Designing a minibinder for a Bacillaceae methylated-DNA--[protein]-cysteine S-methyltransferase

Target sequence: MSYTSNLETPLGNVQITATDQFITSILFGEMLPNNDNTITDLARTQLEAYFSGELTNFQLPLATNGTAFQQRVWEQVNQIPYGSSSFYSTVAEGAGNGRAVRAAASAVGRNTFAIVVPCHRVVGRNGIVTGYRWEPWRKNWLLEFEQQRSR

Starting binder: QNISYFNQKQGKGSGYLSKELAKAYKKLILRALKKGDIEKVFKIVEIILAMFPGSKEAVIEIVIEAMAEYKKEKQ

This is the structural model for those sequences.
Amino acid sequence: MSYTSNLETPLGNVQITATDQFITSILFGEMLPNNDNTITDLARTQLEAYFSGELTNFQLPLATNGTAFQQRVWEQVNQIPYGSSSFYSTVAEGAGNGRAVRAAASAVGRNTFAIVVPCHRVVGRNGIVTGYRWEPWRKNWLLEFEQQRSR
Amino acid sequence: QNISYFNQKQGKGSGYLSKELAKAYKKLILRALKKGDIEKVFKIVEIILAMFPGSKEAVIEIVIEAMAEYKKEKQ
């Protein structure tokens, strides 16, 4: 059974979808009809704390869907600390193929867990912000928000 | 289908419930108490303990604090 919840944020509405055991997606998008459960409540509560500046590390049960390489990419992304960034090339190398930078960038862009799997923290060389699945302005916002709160 | 499951864990203190998360879970439990949804309180506790097996005492303390706060607000 699929459950849905919404959270209004400074970046617009965030949709949260889950099973009775796992979060299946977290996306910026139009408000969905609410059909929440405990799992969507967990995610929404942590996202509330994140936007209030009270939470820097998410701990949620996620169900990812992708190839073995894509999942290794998301695991590398997930290790990037709050308030920090990493390069697409570094993520590709950590995922087992440093030459596959384009494929790693594609996998980063296919992330279905906004904020929680922190693809906004992956940048081009020299810190230049490049694409983001949910528009570059949200990526810039998240990077600035986290940097201002990091020491 | 290439579906994979993983629990999100980052940084030092993996397996322990941070103060930040404890506050978030207390708010969630309090919301469930205000709705009279005791079954949800047990479900929340079950999920937290599955994710943080070493945090039983911290989870109990969160529940006690939320119950105390609920009783105070009810007055």

All structures and binding outcomes here are computed predictions, and none has been measured.

1. Binder L17, in a loop, makes no lasting target contact, and A24, in the first helix, just grazes target T45. What do L17V and A24V do? Result: The variant ranks higher and becomes the incumbent. V24 rests against target T45 and Q46, although binder Y25 loses its hydrogen bond to Q46. V17 remains out of contact, so the likelier cause is valine filling space that alanine left open.

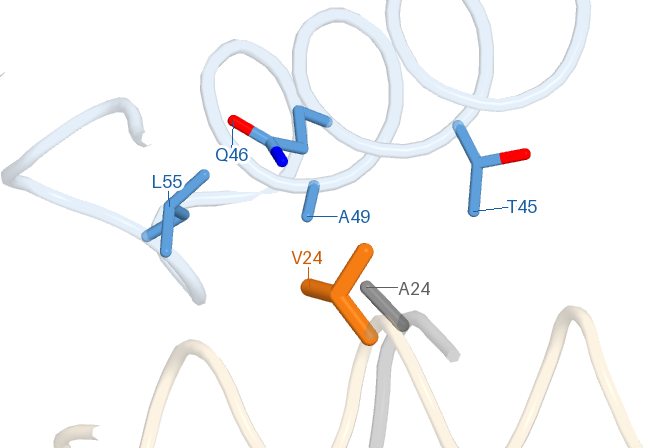
A24V beside target T45, Q46, A49 and L55, with the old side chain gray, the new one orange and target residues blue. These views use one predicted model apiece and draw its polar contacts as dashes; the description keeps to bonds found in a majority of the models.

2. Binder Q1 brushes target N65, N2 pairs its backbone with target G66, and N7 skims target Q59 and L60. How does a variant with Q1D, N2G and N7H compare? Result: It ranks about the same, and the incumbent stays. D1 grazes target G66 and T67, and H7 meets P61. G2 keeps the pairing and adds a backbone hydrogen bond to target Q71, suggesting that position 2 works mainly through its main chain.

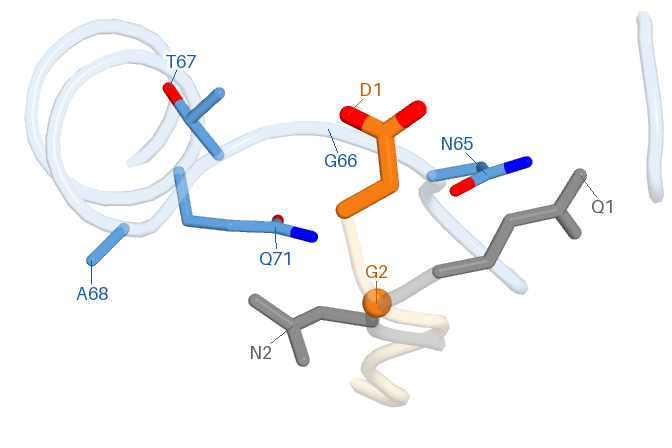
N2G and Q1D near target N65, G66, T67 and Q71.

3. In the binder's first strand, S4 pairs with target T64, while F6 lies against target L62, T64, N78 and V117. What follows from S4M and F6V? Result: This variant ranks higher, and both substitutions carry forward. The strand slides by two residues, so binder positions 2, 4 and 6 now pair with target T64, L62 and L60. M4 contacts target T64 and E75, and V6 nestles among F58, L62 and V116. The new register plausibly seats these nonpolar side chains better, though neither substitution is tested alone.

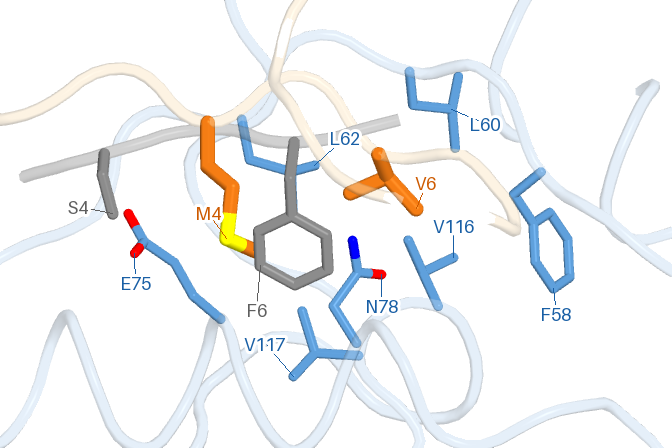
F6V and S4M near target F58, L60, L62, E75 and V116, with the old binder overlaid on the new pose.

4. Binder K9 has no stable partner, and I44 only grazes target T38. Do K9P and I44L matter? Result: The ranking is essentially unchanged, so neither is kept. P9 reaches target N57 and Q79, and L44 settles against T38. These contacts may be too peripheral to count.

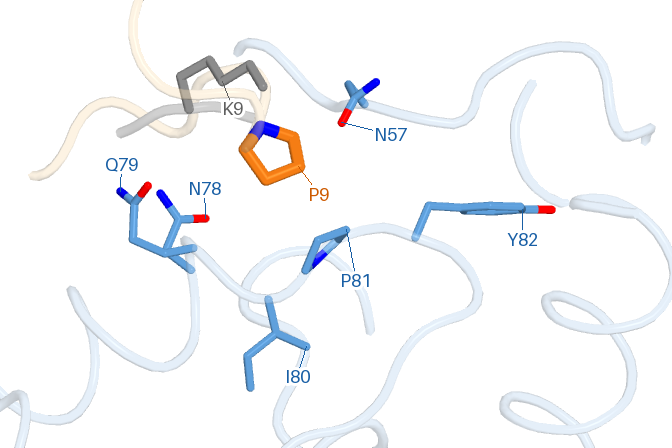
K9P near target N57, N78 and Q79.

5. Binder I3 touches target F22 and A63, while M4 pairs with target L62 and contacts T64 and E75. What happens with I3V and M4E? Result: The variant ranks lower and is dropped. The strand slips back to its earlier register, with V3 against target N65 and E4 paired with T64. E4 also lies near target E75, so repulsion between the acids and loss of methionine's nonpolar contact are plausible causes.

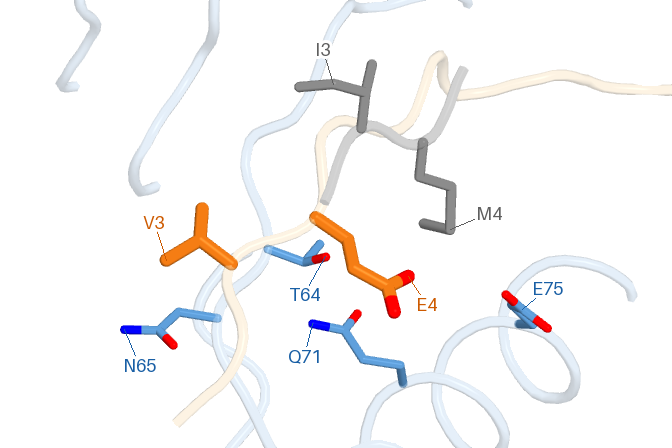
M4E and I3V near target T64, N65, Q71 and E75, with the old binder overlaid on the new pose.

6. In the binder's second helix, I44 brushes target T38, and I47 leans on T38 and I39. How do I44L and I47N fare? Result: They rank lower than the incumbent, which stays. L44 is out of contact, and N47 only skims target T38, D41, L42 and T45. Since I44L was tolerated in variant 4, the likely cost is putting a polar amide on a largely nonpolar patch.

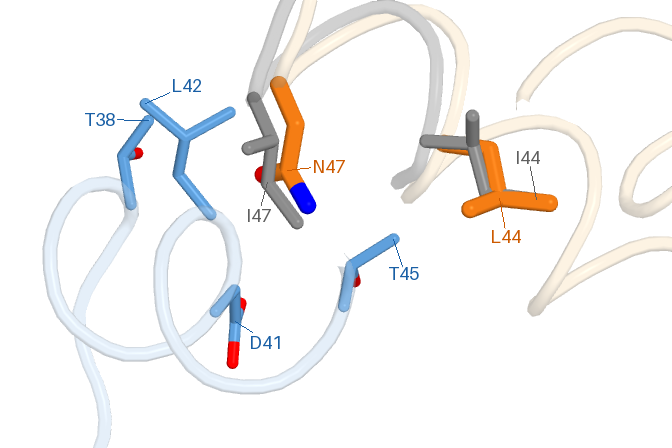
I47N and I44L near target T38, D41, L42 and T45, with the old binder overlaid on the new pose.

7. Binder V6 sits among target F58, L62 and V116, and L28 rests on target D41 and L42. What is the effect of V6F with L28A? Result: The pair ranks lower and is discarded. F6 keeps its backbone pairing and touches target F58, N78, V116 and P118, but leaves L62. A28 hardly reaches target L42. Either an oversized ring at 6 or a gap at 28 could be responsible.

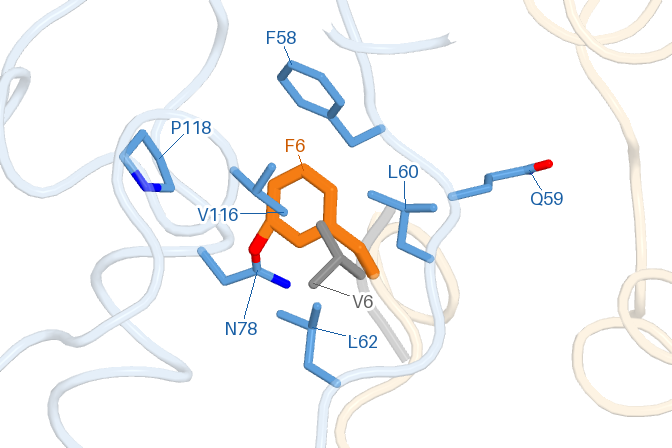
V6F among target F58, L60, L62, N78, V116 and P118.

8. Binder Y5 contacts target P61, Q8 contacts target N57, and V24 contacts target T45 and Q46. Where do Y5I, Q8N and V24T leave the design? Result: It ranks level with the incumbent, which remains. I5 still covers target P61, N8 loses contact, and T24 retains Q46. Threonine's valine-like shape and isoleucine's nonpolar surface probably preserve enough of the fit.

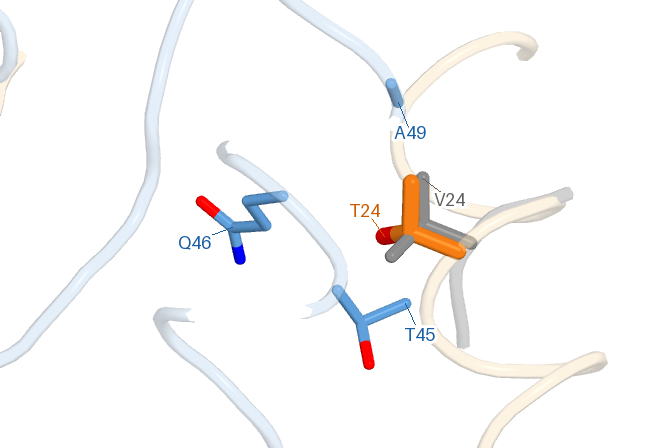
V24T beside target T45, Q46 and A49.

9. Binder N7 grazes target F58, Q59 and N78, and L28 meets target D41 and L42. Binder E20 lies against target E54 and L55 and hydrogen-bonds to T56. What comes of N7R, E20A and L28F? Result: The variant ranks far lower and is set aside. R7 remains marginal, A20 scarcely reaches target E54 and L55, and F28 keeps leucine's partners. Lost hydrogen bonds or a ring too bulky for the space between helices might contribute, but the contacts do not single out a cause.

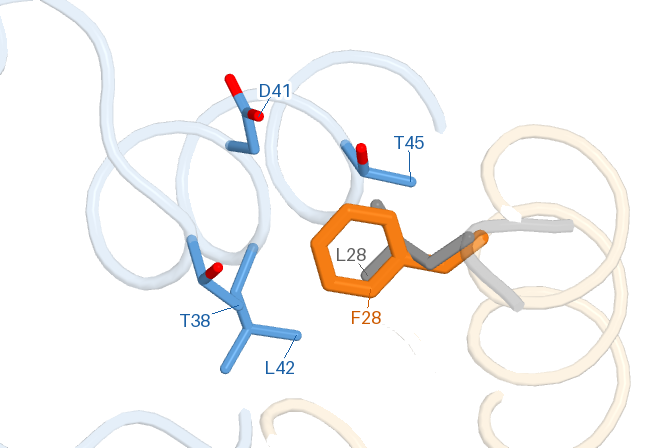
L28F near target T38, D41, L42 and T45.

10. Binder K27 brushes target T45, L28 sits on target D41 and L42, and I44 skims target T38. How does the design respond to K27P, L28K and I44V? Result: It ranks far lower, leaving the incumbent in place. P27 and V44 have no lasting contacts, K28 meets only target T45, and binder V24 loses T45 and Q46. Proline probably distorts the helix, while charged lysine is a poor partner for target L42.

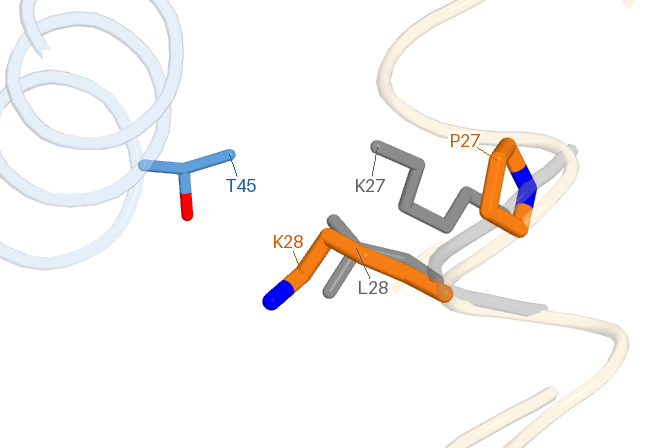
L28K and K27P near target T45, with the old binder overlaid on the new pose.

11. Binder N2 pairs with target T64 and touches Q71, while K40 forms a salt bridge with target D41. What do N2Y and K40Y change? Result: The ranking holds steady, and neither is adopted. Y2 keeps both of asparagine's interactions. Y40 lies against target T38 and D41 and hydrogen-bonds to D41, which may compensate for the salt bridge.

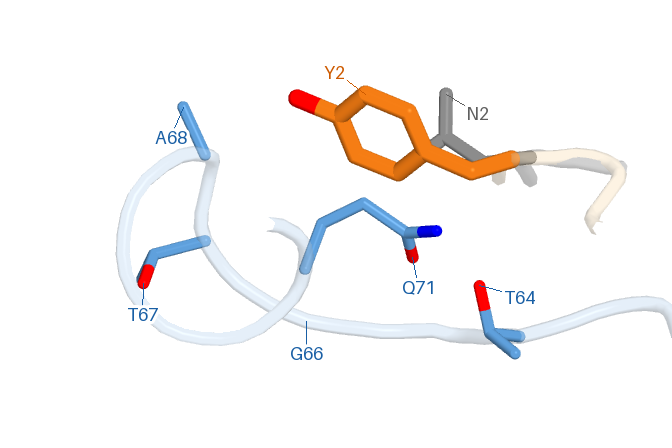
N2Y near target T64, G66 and Q71.

12. Binder Q8 touches target N57, and L21 fits among target Q46, L55 and Q59. How do Q8R and L21F compare? Result: Together they rank lower and are not kept. R8 still meets target N57, and F21 extends leucine's contacts to N57 and F58. Binder E20, however, loses contact with target E54 and a hydrogen bond to T56. The ring may nudge the helix out of place, although R8 cannot be cleared.

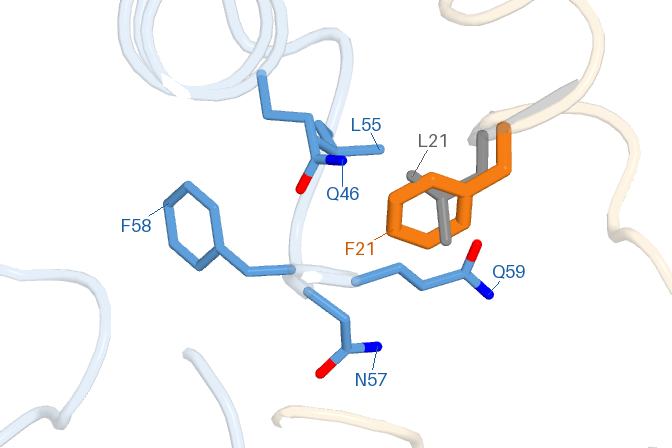
L21F among target Q46, L55, N57, F58 and Q59.

13. Binder Q8 lies by target N57, and L28 by target D41 and L42. What happens with Q8F and L28Y? Result: The variant ranks lower, so the incumbent stands. F8 moves to target Q59 and L60, and Y28 trades D41 and L42 for T45. Binder V24 also loses target Q46, and Y25 a hydrogen bond to Q59. Together with variant 9, this suggests that rings fit poorly at 28.

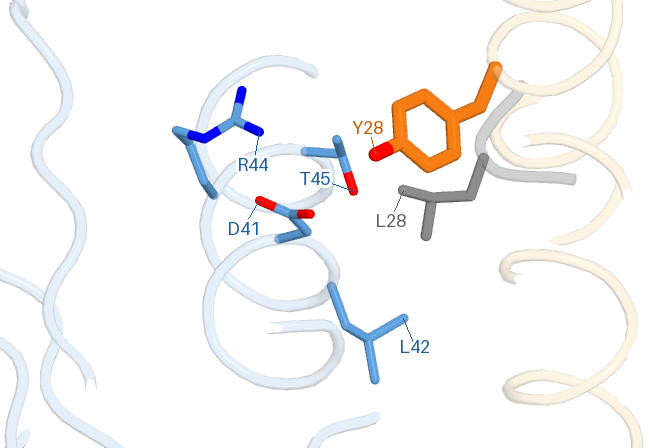
L28Y near target D41, L42, R44 and T45.

14. Binder N2 pairs with target T64 and contacts Q71, and Y5 covers target P61. What is the outcome of N2T and Y5D? Result: This pair ranks lower and is dropped. T2 keeps the pairing and gains hydrogen bonds to target T64 and Q71. D5 leaves P61 and only grazes target Q59, L60 and N78. Position 2 has tolerated very different residues, so the likelier culprit is aspartate, which suits neither a strand nor proline's nonpolar ring.

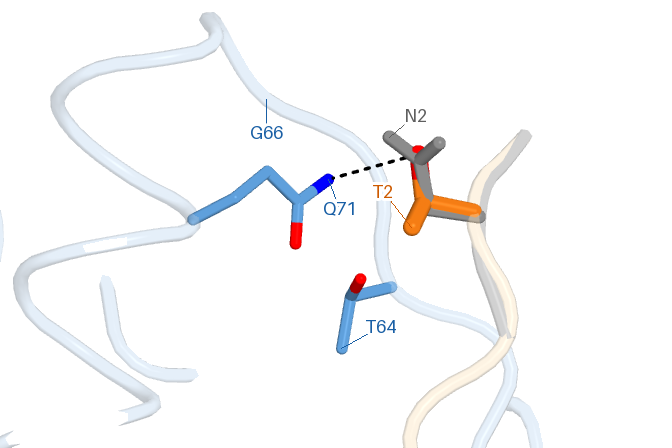
N2T near target T64, G66 and Q71.

15. Binder Q1 rests against target A63, and K43 against target T38. What do Q1G and K43L bring? Result: The design ranks lower, and both are discarded. G1 loses contact, while L43 still touches target T38. Glycine may loosen the start of the strand, or lysine's charge may help near this acidic part of the target, but the contacts do not settle it.

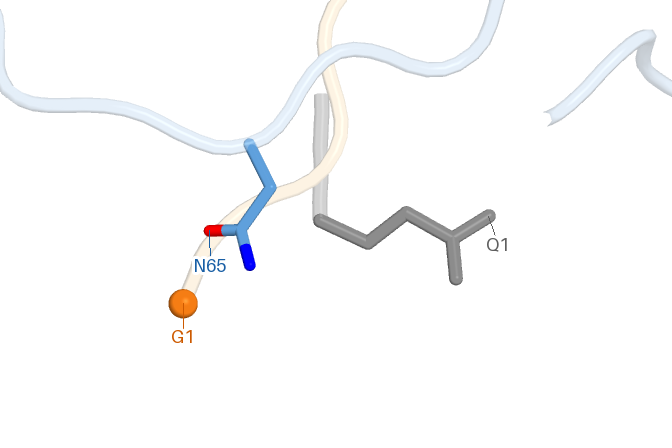
Q1G near target N65, with the old binder overlaid on the new pose.

16. Binder Y16 skims target Q59, while E20 contacts target E54 and L55 and hydrogen-bonds to T56. How do Y16I and E20L perform? Result: They rank far lower, and the incumbent stays. I16 still grazes target Q59, and L20 hardly reaches E54 and L55, with no bonds to T56. Leucine may be a bulky misfit at this polar edge, or Y16 may support the binder's own fold.

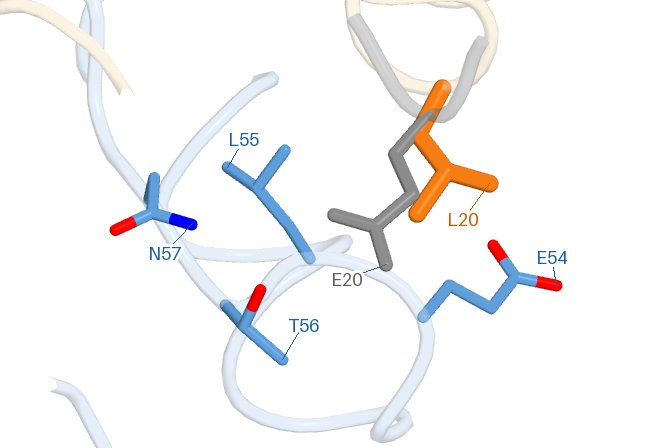
E20L near target E54, L55, T56 and N57.

17. Binder Y5 lies on target P61, and R31 sits close to the similarly charged target R44. Do Y5F and R31E make a difference? Result: The variant ranks about the same and is not adopted. F5 keeps target P61, so the hydroxyl appears unnecessary. E31 finds no stable partner, while binder K27 gains a salt bridge to target E48. Binder E20 loses its hydrogen bonds to target T56, hinting that they are dispensable.

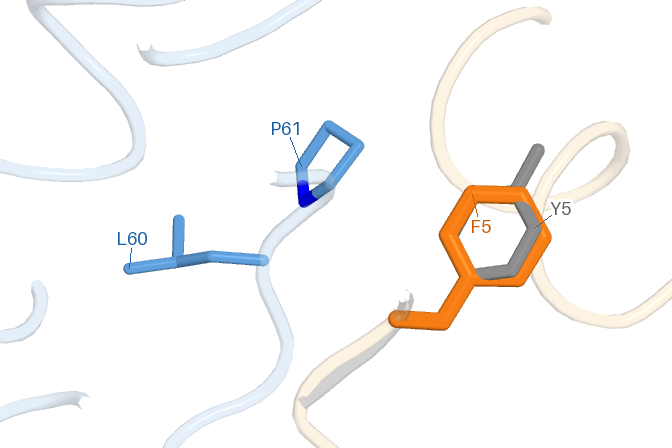
Y5F beside target L60 and P61.

18. Binder N7 brushes target F58, Q59 and N78, E20 engages target E54, L55 and T56, and L28 meets target D41 and L42. What about N7S, E20A and L28V? Result: The variant ranks higher and becomes the incumbent. S7 stays marginal, A20 rests on target L55, and V28 sits against L42 and T45. Binder R31 gains a salt bridge to target D41, Y25 a hydrogen bond to the Q59 backbone, and V6 a contact with N78. Smaller side chains may let the helix settle more snugly. Variant 9 also carried E20A, so the gap between the two lies with positions 7 and 28, whose effects are not separated.

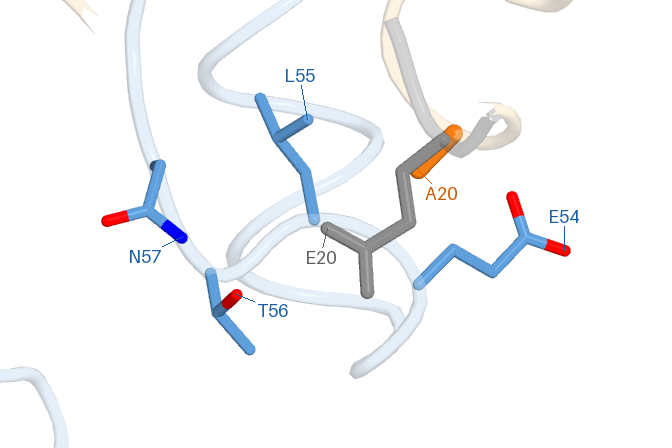
E20A near target E54, L55, T56 and N57.

Variant 18 is the best design overall. It carries S4M, F6V, N7S, L17V, E20A, A24V and L28V, ranks far higher than the starting binder, and has a confidently predicted interface.

Final binder: QNIMYVSQKQGKGSGYVSKALAKVYKKVILRALKKGDIEKVFKIVEIILAMFPGSKEAVIEIVIEAMAEYKKEKQ

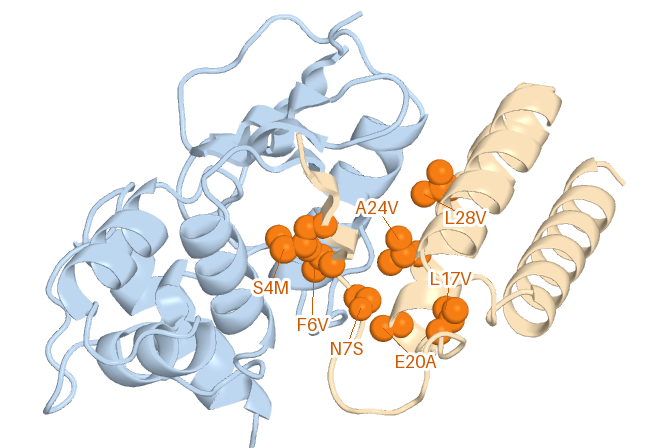
The final complex, with the target pale blue, the binder pale orange and side chains that differ from the start as orange spheres.

The predictions favor a binder strand whose positions 2, 4 and 6 pair with target T64, L62 and L60. Position 2 accepts varied side chains. The preferred combination has methionine at 4 against target T64 and E75, a nonpolar or aromatic residue at 5 over P61, and valine at 6 among F58, L62 and V116.

On the binder's first helix, they favor compact residues: alanine at 20 against target L55, leucine at 21 among Q46, L55 and Q59, valine or similarly shaped threonine at 24 by Q46, and valine at 28 on L42 and T45. Binder Y25 covers target L42 and hydrogen-bonds to Q59. On the second helix, nonpolar I47 covers target T38, I39, L42 and P61, with M51 alongside on Q59, L60 and P61. Binder R31 and K40 form salt bridges with target D41, though each appears replaceable.

The predictions argue against acids at binder positions 4 and 5, a polar residue at 47, leucine at 20, proline within the first helix, and rings at 21 or 28, with the caution that each was tested alongside other substitutions. Overall, a close fit appears to matter more here than larger side chains or extra contacts.